# Reshaping a minibinder against a MarR family regulator

The target was a MarR family winged helix-turn-helix transcriptional regulator from Acinetobacter.

Target sequence: MTNRTNKKVKIERYAIGQINMLANKLATKSSEAYQTKFDIGIMEWRVLAILAVYENCSVQNITDIIGLDKGAVSRALKKLESKSYVTIQEDEFNKRAYIINITKQGRLLHNKVYDFSMKREEKLLSKLNEEEKEELFKYLKYLKEMIDEL

Starting binder: DRFRRLLERVRELRAGAPPEEFPGFDFSERFVRWVARRALREFPGASLEERAQAALEKMREISRALLPAFQ

Computed backbone of the complex, before any changes:
Amino acid sequence: MTNRTNKKVKIERYAIGQINMLANKLATKSSEAYQTKFDIGIMEWRVLAILAVYENCSVQNITDIIGLDKGAVSRALKKLESKSYVTIQEDEFNKRAYIINITKQGRLLHNKVYDFSMKREEKLLSKLNEEEKEELFKYLKYLKEMIDEL
Amino acid sequence: DRFRRLLERVRELRAGAPPEEFPGFDFSERFVRWVARRALREFPGASLEERAQAALEKMREISRALLPAFQ
Repeated sequence: MTNRTNKKVKIERYAIGQINMLANKLATKSSEAYQTKFDIGIMEWRVLAILAVYENCSVQNITDIIGLDKGAVSRALKKLESKSYVTIQEDEFNKRAYIINITKQGRLLHNKVYDFSMKREEKLLSKLNEEEKEELFKYLKYLKEMIDEL
Repeated sequence: DRFRRLLERVRELRAGAPPEEFPGFDFSERFVRWVARRALREFPGASLEERAQAALEKMREISRALLPAFQ
């Protein structure tokens, strides 16, 4: 890897900036799409996806997977419960323990949201052939590795 | 003791796995420990290696489930 040139990066060829702007644009479009189509936010989607994989989770288990914002997870769980997508049950022998599970309705929603997400991915990449897709993911991998060296 | 050995094996398997199997995920230590504990309880009679592989597979599964929810 060479780093001996002192030439300024031209702004139209500044990958770090373009990646961040692309990510922001995608996040805005996605938030609108999921809210409009399914009446759920991104945190509810993440929580539902976890509960589709793991039974009998605590709030802390979910928080540990997603991040450190326990308040946001708790609010998402209340919204999902109010729509009957999850159950929240207190352990009678440990009143500080809650057991959270996805319902049949929640699993059906999860499947619909997942399918919608896959169709969005197909559309995003629809003008790329299989070789171009492989190159895209190869470069994403290389960039992830190089970030660790910054 | 059994848990500690399992946890170390899960860490080894994760470190040796291709990064693309866990795209964009930096699992917390608390989560990795929790997955290992569940593998110990949920796979009775399984060997240490079988439990570690099951734990790793659950980590892959959650990564795949959550990736579309990262916008």

Every structure and binding effect described here was predicted by computation, not measured.

## The binder's loops and C-terminal end

The first trial, E20Y, replaced a binder loop glutamate that only grazed the target's Lys141. The variant was predicted to bind worse than the starting design, which remained the reference, the best design so far. Tyr20 merely brushed the target's Lys144, while packing shifted along binder helices 2 and 3, so the cost may have been indirect.

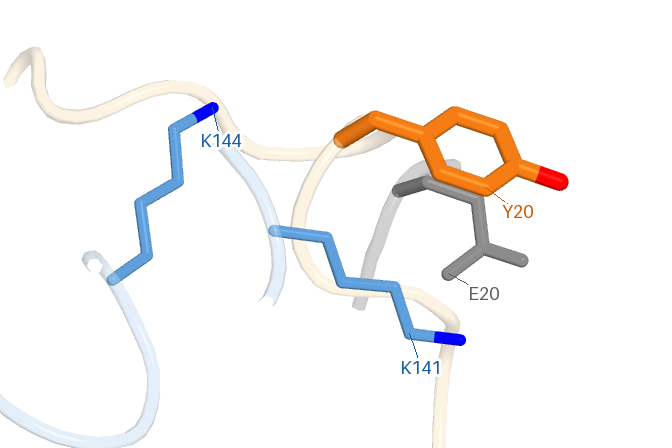
E20Y, with the old side chain in gray, the new one in orange, and target Lys141 and Lys144 in blue. Here and below, any dashes link polar atoms that lie close in one sampled model; the text goes by what most predictions agree on, which may be fewer bonds.

P68F changed a helix 3 proline that rested on the target's Tyr114 and Met118. Predicted binding was essentially unchanged, and the proline stayed. Phe68 kept both partners and added backbone hydrogen bonds to target Tyr34 and Trp45, suggesting room for a ring but little reward for it.

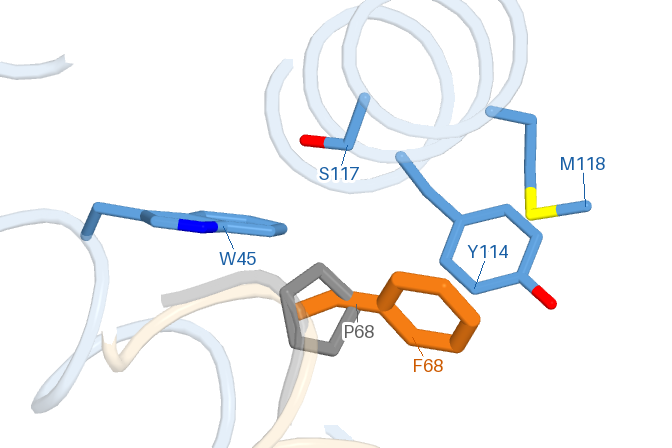
P68F beside target Trp45, Tyr114 and Met118.

The binder's terminal Gln71 hydrogen-bonded to target Ser30 and lay against Tyr34 and Ile42. Its replacement, Q71L, was disfavored by the calculation. Leu71 touched target Ser117 instead and bonded to Ala27 and Ser30 through its backbone, probably a poor substitute for a polar side chain.

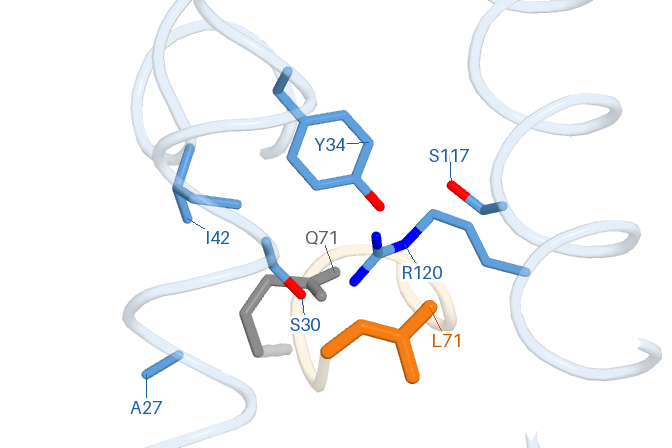
Q71L among target Ala27, Ser30, Tyr34, Ile42 and Ser117.

## The helices facing target Arg46 to Ile65

R38L removed a helix 2 arginine that leaned on target Tyr54 and hydrogen-bonded to the backbone of Glu55. It scored far below the reference, and the binder could not be placed with confidence. Leucine's side chain cannot donate a hydrogen bond, which may have been the problem.

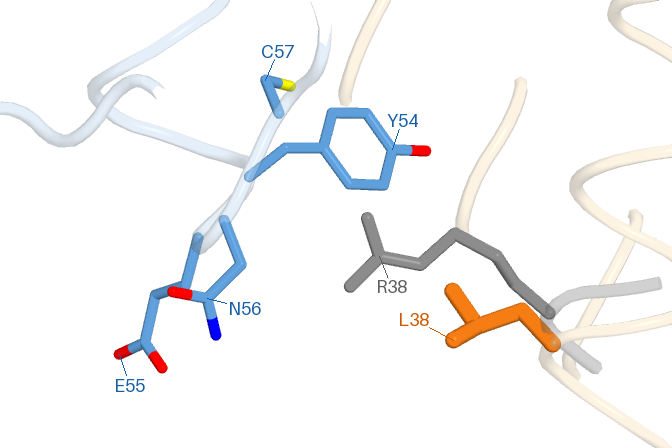
R38L near target Tyr54, Glu55 and Asn56.

I62F/L66I/A69Y altered three helix 3 residues. Ile62 had touched target Ile50 and Val53, Leu66 target Arg46 and Ile50, and Ala69 target Trp45 and Arg46. Predicted binding was much weaker, and no reliable arrangement of the complex emerged. Two new rings may have overcrowded this face, but no single replacement could be blamed.

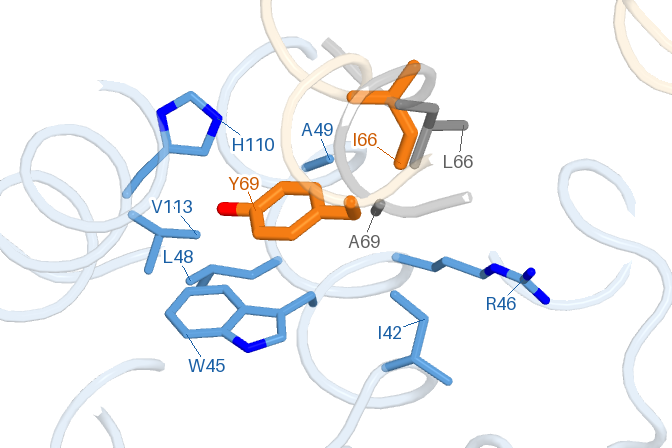
A69Y and L66I near target Ile42, Trp45, Arg46 and Ala49.

W34S shrank a helix 2 tryptophan that contacted target Tyr54, Cys57 and Asn61, with a hydrogen bond to the last. This design was predicted to bind better and became the reference. Ser34 preserved the bond to target Asn61 and also bonded to Asp64, while binder Ala65 settled against target Val53. A small hydroxyl group apparently suited this polar spot better than a bulky ring, even though some packing was lost.

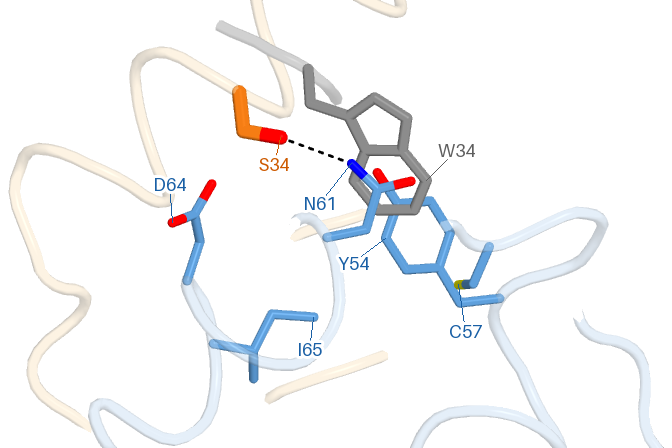
W34S beside target Tyr54, Cys57, Asn61 and Asp64.

A69V enlarged a binder alanine that sat against target Trp45 and Arg46 and hydrogen-bonded to the latter through its backbone. The replacement was predicted to be harmful. Val69 reached target Ile42 as well, but the hydrogen bond disappeared, perhaps because the branched side chain held the backbone too far away.

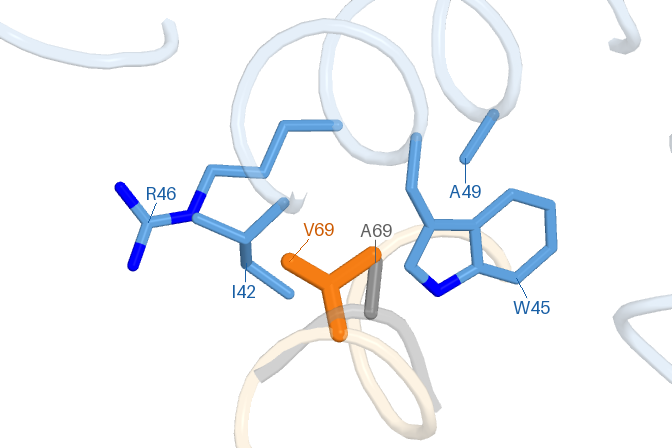
A69V against target Ile42, Trp45 and Arg46.

One helical turn earlier, A65Q lengthened the alanine that touched target Val53. The calculation strongly disfavored it. Gln65 added contacts with target Ala49 and Tyr114 and a hydrogen bond to His110, gains that did not explain the result. Possibly, stripping water from an amide in this largely nonpolar patch cost more than the bond returned.

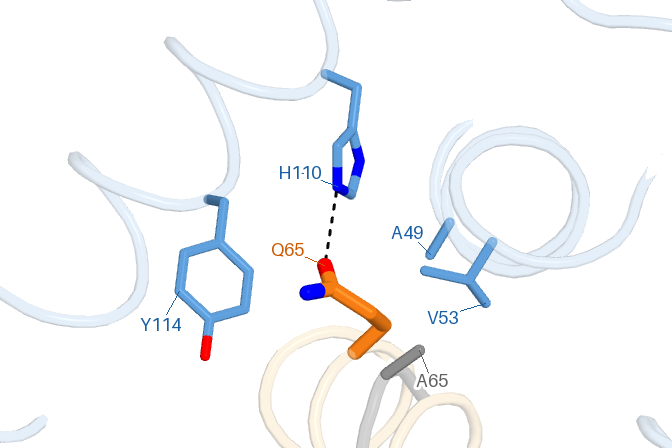
A65Q among target Ala49, Val53, His110 and Tyr114.

F31A/V35M/R38H changed a stripe along helix 2. Phe31 had lain against target Asp64 and Ile65, Val35 had scarcely reached target Tyr54, and Arg38 had engaged that tyrosine and the Glu55 backbone. The combination scored above the reference and took its place, with Ser34 retained.

Ala31 still touched target Ile65, and Met35 spanned target Tyr54 and Ile65. His38 kept the arginine's contacts and added a hydrogen bond to the tyrosine. Elsewhere, binder Phe25 met target Ile65, and binder Arg41 formed a salt bridge with target Asp91. Flexible methionine plausibly filled nonpolar space beyond valine's reach, although the credit belonged to the three replacements together.

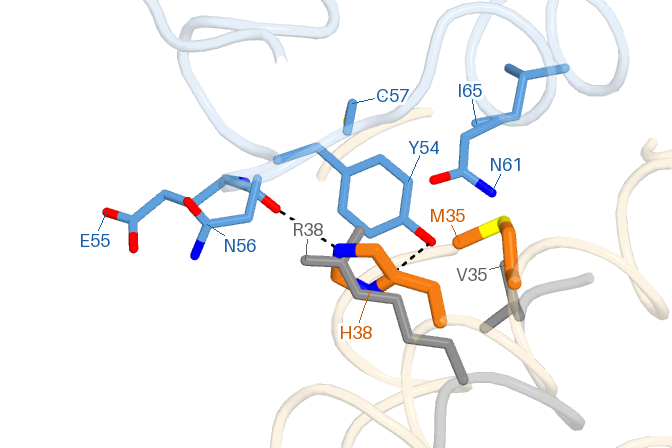
R38H and V35M beside target Tyr54, Glu55 and Ile65.

K58A truncated a helix 3 lysine that lay along target Tyr54 and hydrogen-bonded to the backbone of Val53. The variant was predicted to bind far worse. Ala58 still touched the tyrosine but lost the bond, and contacts shifted farther along the helix, as though the lysine had helped position it.

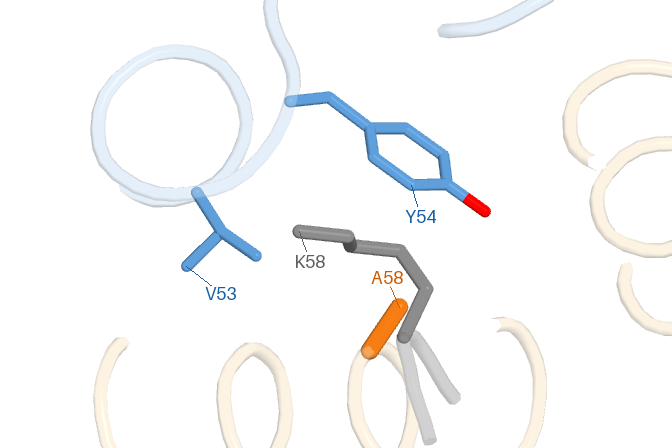
K58A next to target Val53 and Tyr54.

## Polar and nonpolar contacts across the site

H38F/K58I/Q71N replaced three hydrogen-bonding binder residues. His38 had bonded to target Tyr54 and Glu55, Lys58 to target Val53, and Gln71 to target Ser30 and Tyr34. The trial scored far below the reference. Phe38 kept only its packing against the target's Tyr54, Ile58 hardly reached Val53, and Asn71 held Ser30 through its own backbone. The salt bridge to target Asp91 also vanished. Lost polar interactions were a likely cause, though their shares could not be separated.

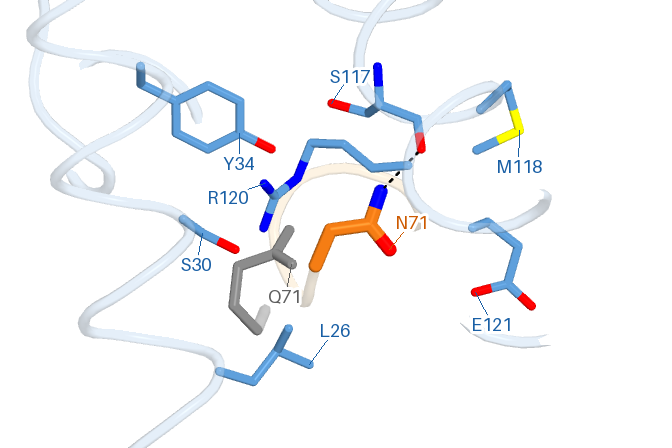
Q71N near target Ser30, Tyr34 and Arg120.

F70Q exchanged a binder loop phenylalanine that rested on target Arg46. It was predicted to be harmless but no improvement, and was not kept. Gln70 only skimmed the arginine, and binder Gln71 lost its bond to target Ser30, so neither interaction seemed essential here.

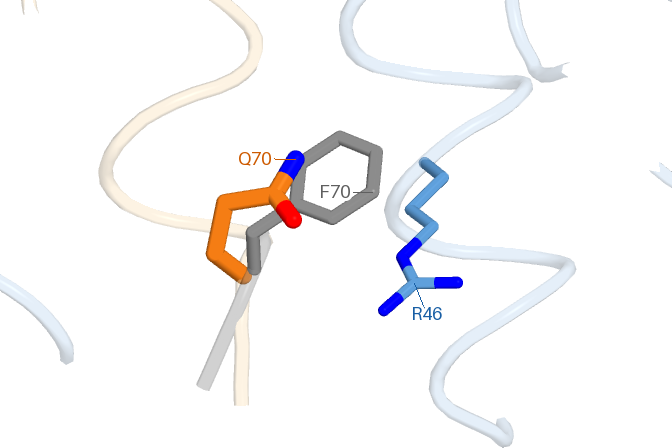
F70Q beside target Arg46.

M35R put a charge in place of the binder methionine that bridged target Tyr54 and Ile65. Predicted binding was far weaker, with no trustworthy model of the complex. Arginine's charged tip is costly to bury, and it probably found no compensation between these side chains.

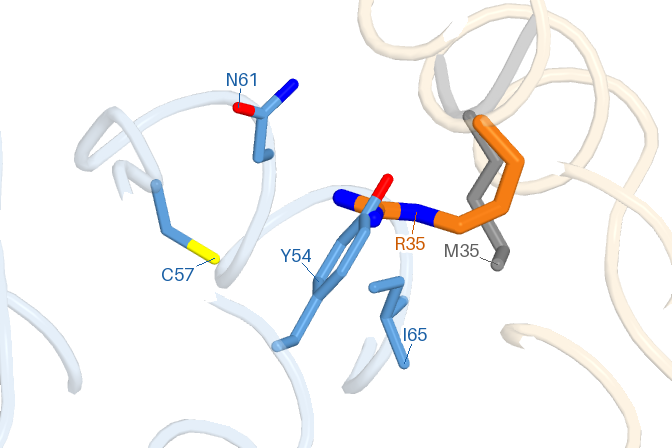
M35R, laid onto the earlier design's pose, near target Tyr54 and Ile65.

S34Q extended the binder serine that hydrogen-bonded to target Asn61 and Asp64. It scored below the reference. Gln34 bonded to target Tyr54 and Asn61, but neighboring binder residues lost their links to target Ile65, Glu55 and Asp91. The longer side chain may have nudged helix 2 out of position.

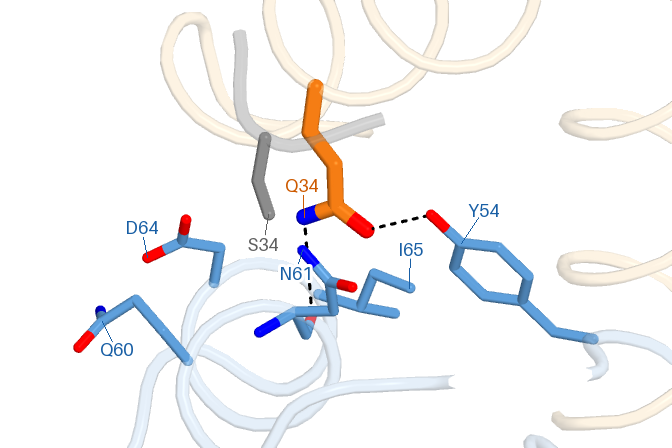
S34Q among target Tyr54, Asn61 and Asp64.

S34W returned the original tryptophan to the same spot beside target Asn61 and Asp64. This was predicted to be very harmful. Trp34 pressed against target Tyr54, Asn61 and Ile65 without hydrogen bonding, and the binder's polar links to target Glu55, Asn56 and Asp91 broke. The penalty grew from glutamine to tryptophan, pointing to size as the likely constraint.

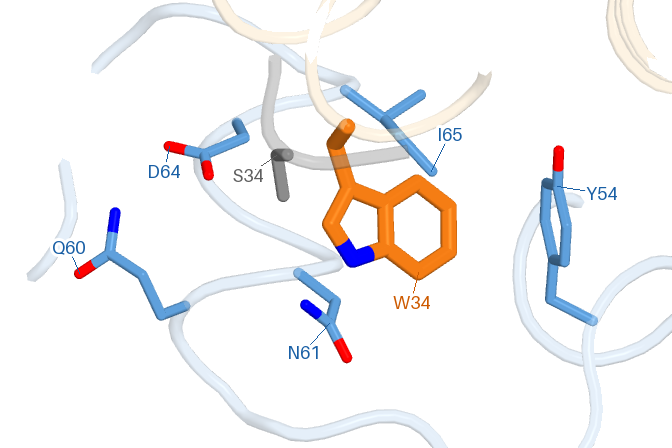
S34W among target Tyr54, Asn61, Asp64 and Ile65.

K58Q substituted a neutral amide for the lysine that engaged target Tyr54 and the Val53 backbone. The design was predicted to bind much worse. Gln58 retained both interactions, so the local contacts offered no explanation, although distant binder Gln71 let go of target Ser30. Since alanine had also fared poorly, lysine's positive charge or full reach may have mattered.

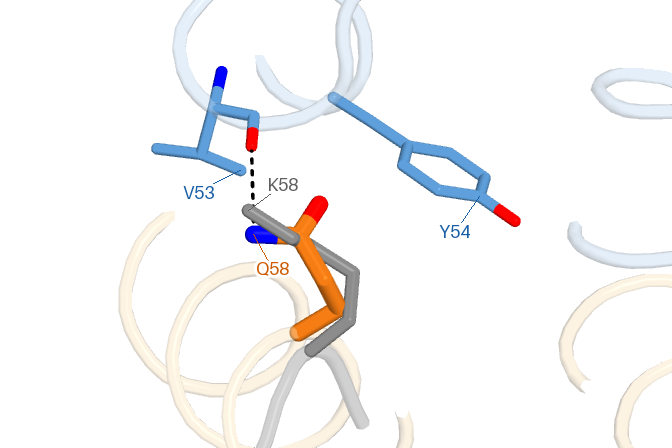
K58Q next to target Val53 and Tyr54.

## The edges near target Asn56 and Tyr114

E42N shortened a helix 2 glutamate that touched and hydrogen-bonded to target Asn56. It scored about level with the reference, which stayed in place. Asn42 made only glancing contact, suggesting that the bond had been worth little, as is common where water competes.

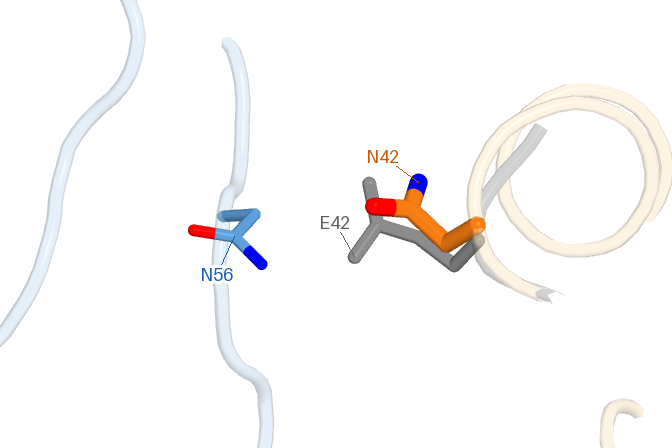
E42N beside target Asn56.

E42W replaced the same glutamate, the partner of target Asn56, with a large aromatic residue. The calculation favored it, and it became the reference. Trp42 lay against target Asn56 and Ile99, while binder His38 gained a hydrogen bond to the backbone of that asparagine. The broad ring probably covered surface that neither glutamate nor asparagine could.

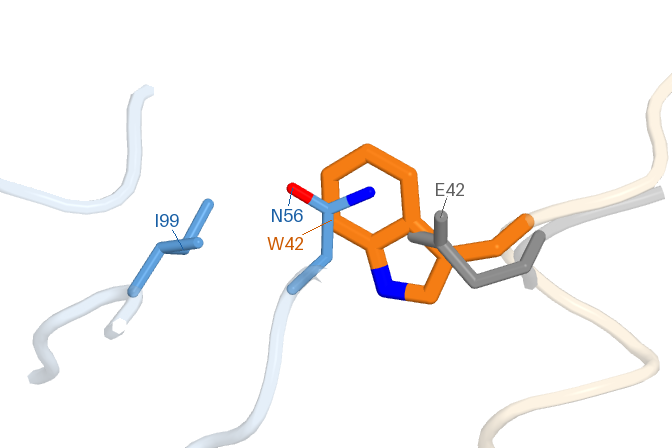
E42W beside target Asn56 and Ile99.

P68V swapped the binder proline on target Tyr114 and Met118 for valine. Predicted binding hardly moved, and the replacement was not adopted. Val68 kept both contacts, as phenylalanine had, implying that this patch accepted nonpolar side chains of various shapes.

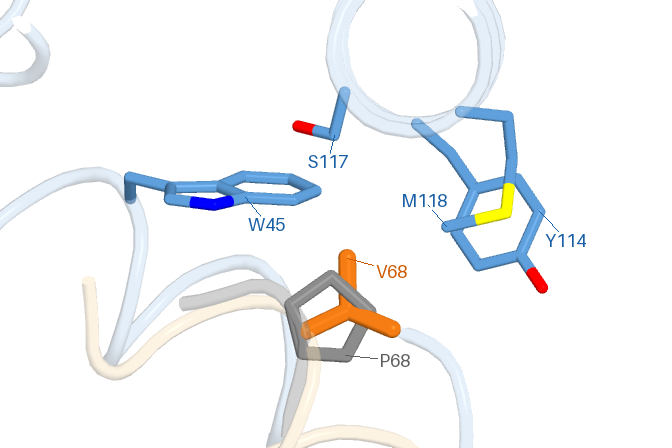
P68V near target Tyr114 and Met118.

## The interface as a whole

The best design carried F31A/W34S/V35M/R38H/E42W. It was predicted to bind far better than the start, and its interface was modelled with confidence.

Final binder: DRFRRLLERVRELRAGAPPEEFPGFDFSERAVRSMARHALRWFPGASLEERAQAALEKMREISRALLPAFQ

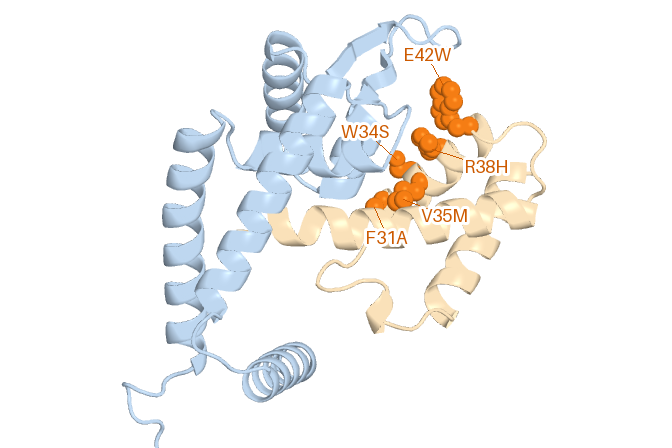
The final complex, with the target in pale blue, the binder in pale orange and side chains that differ from the start as orange spheres.

The predictions favored a binder that surrounded the target's Tyr54 with two helices. On helix 2, where all the retained replacements lay, they preferred a small polar Ser34 facing target Asn61 and Asp64, and an aromatic Trp42 over target Asn56 and Ile99. A small Ala31, a flexible nonpolar Met35 and a hydrogen-bonding His38 were favored as a set, accompanied by a salt bridge from binder Arg41 to target Asp91.

On helix 3 and the tail, the calculation favored keeping Lys58 against the target's Val53 backbone, alanines at positions 65 and 69, and a polar glutamine at 71. Binder positions 68 and 70 tolerated the replacements tried. The changes to avoid, by these predictions, were extra bulk at 34, 65 or 69, arginine at 35, a side chain unable to hydrogen-bond at 38 or 71, tyrosine at 20, and loss of the lysine at 58.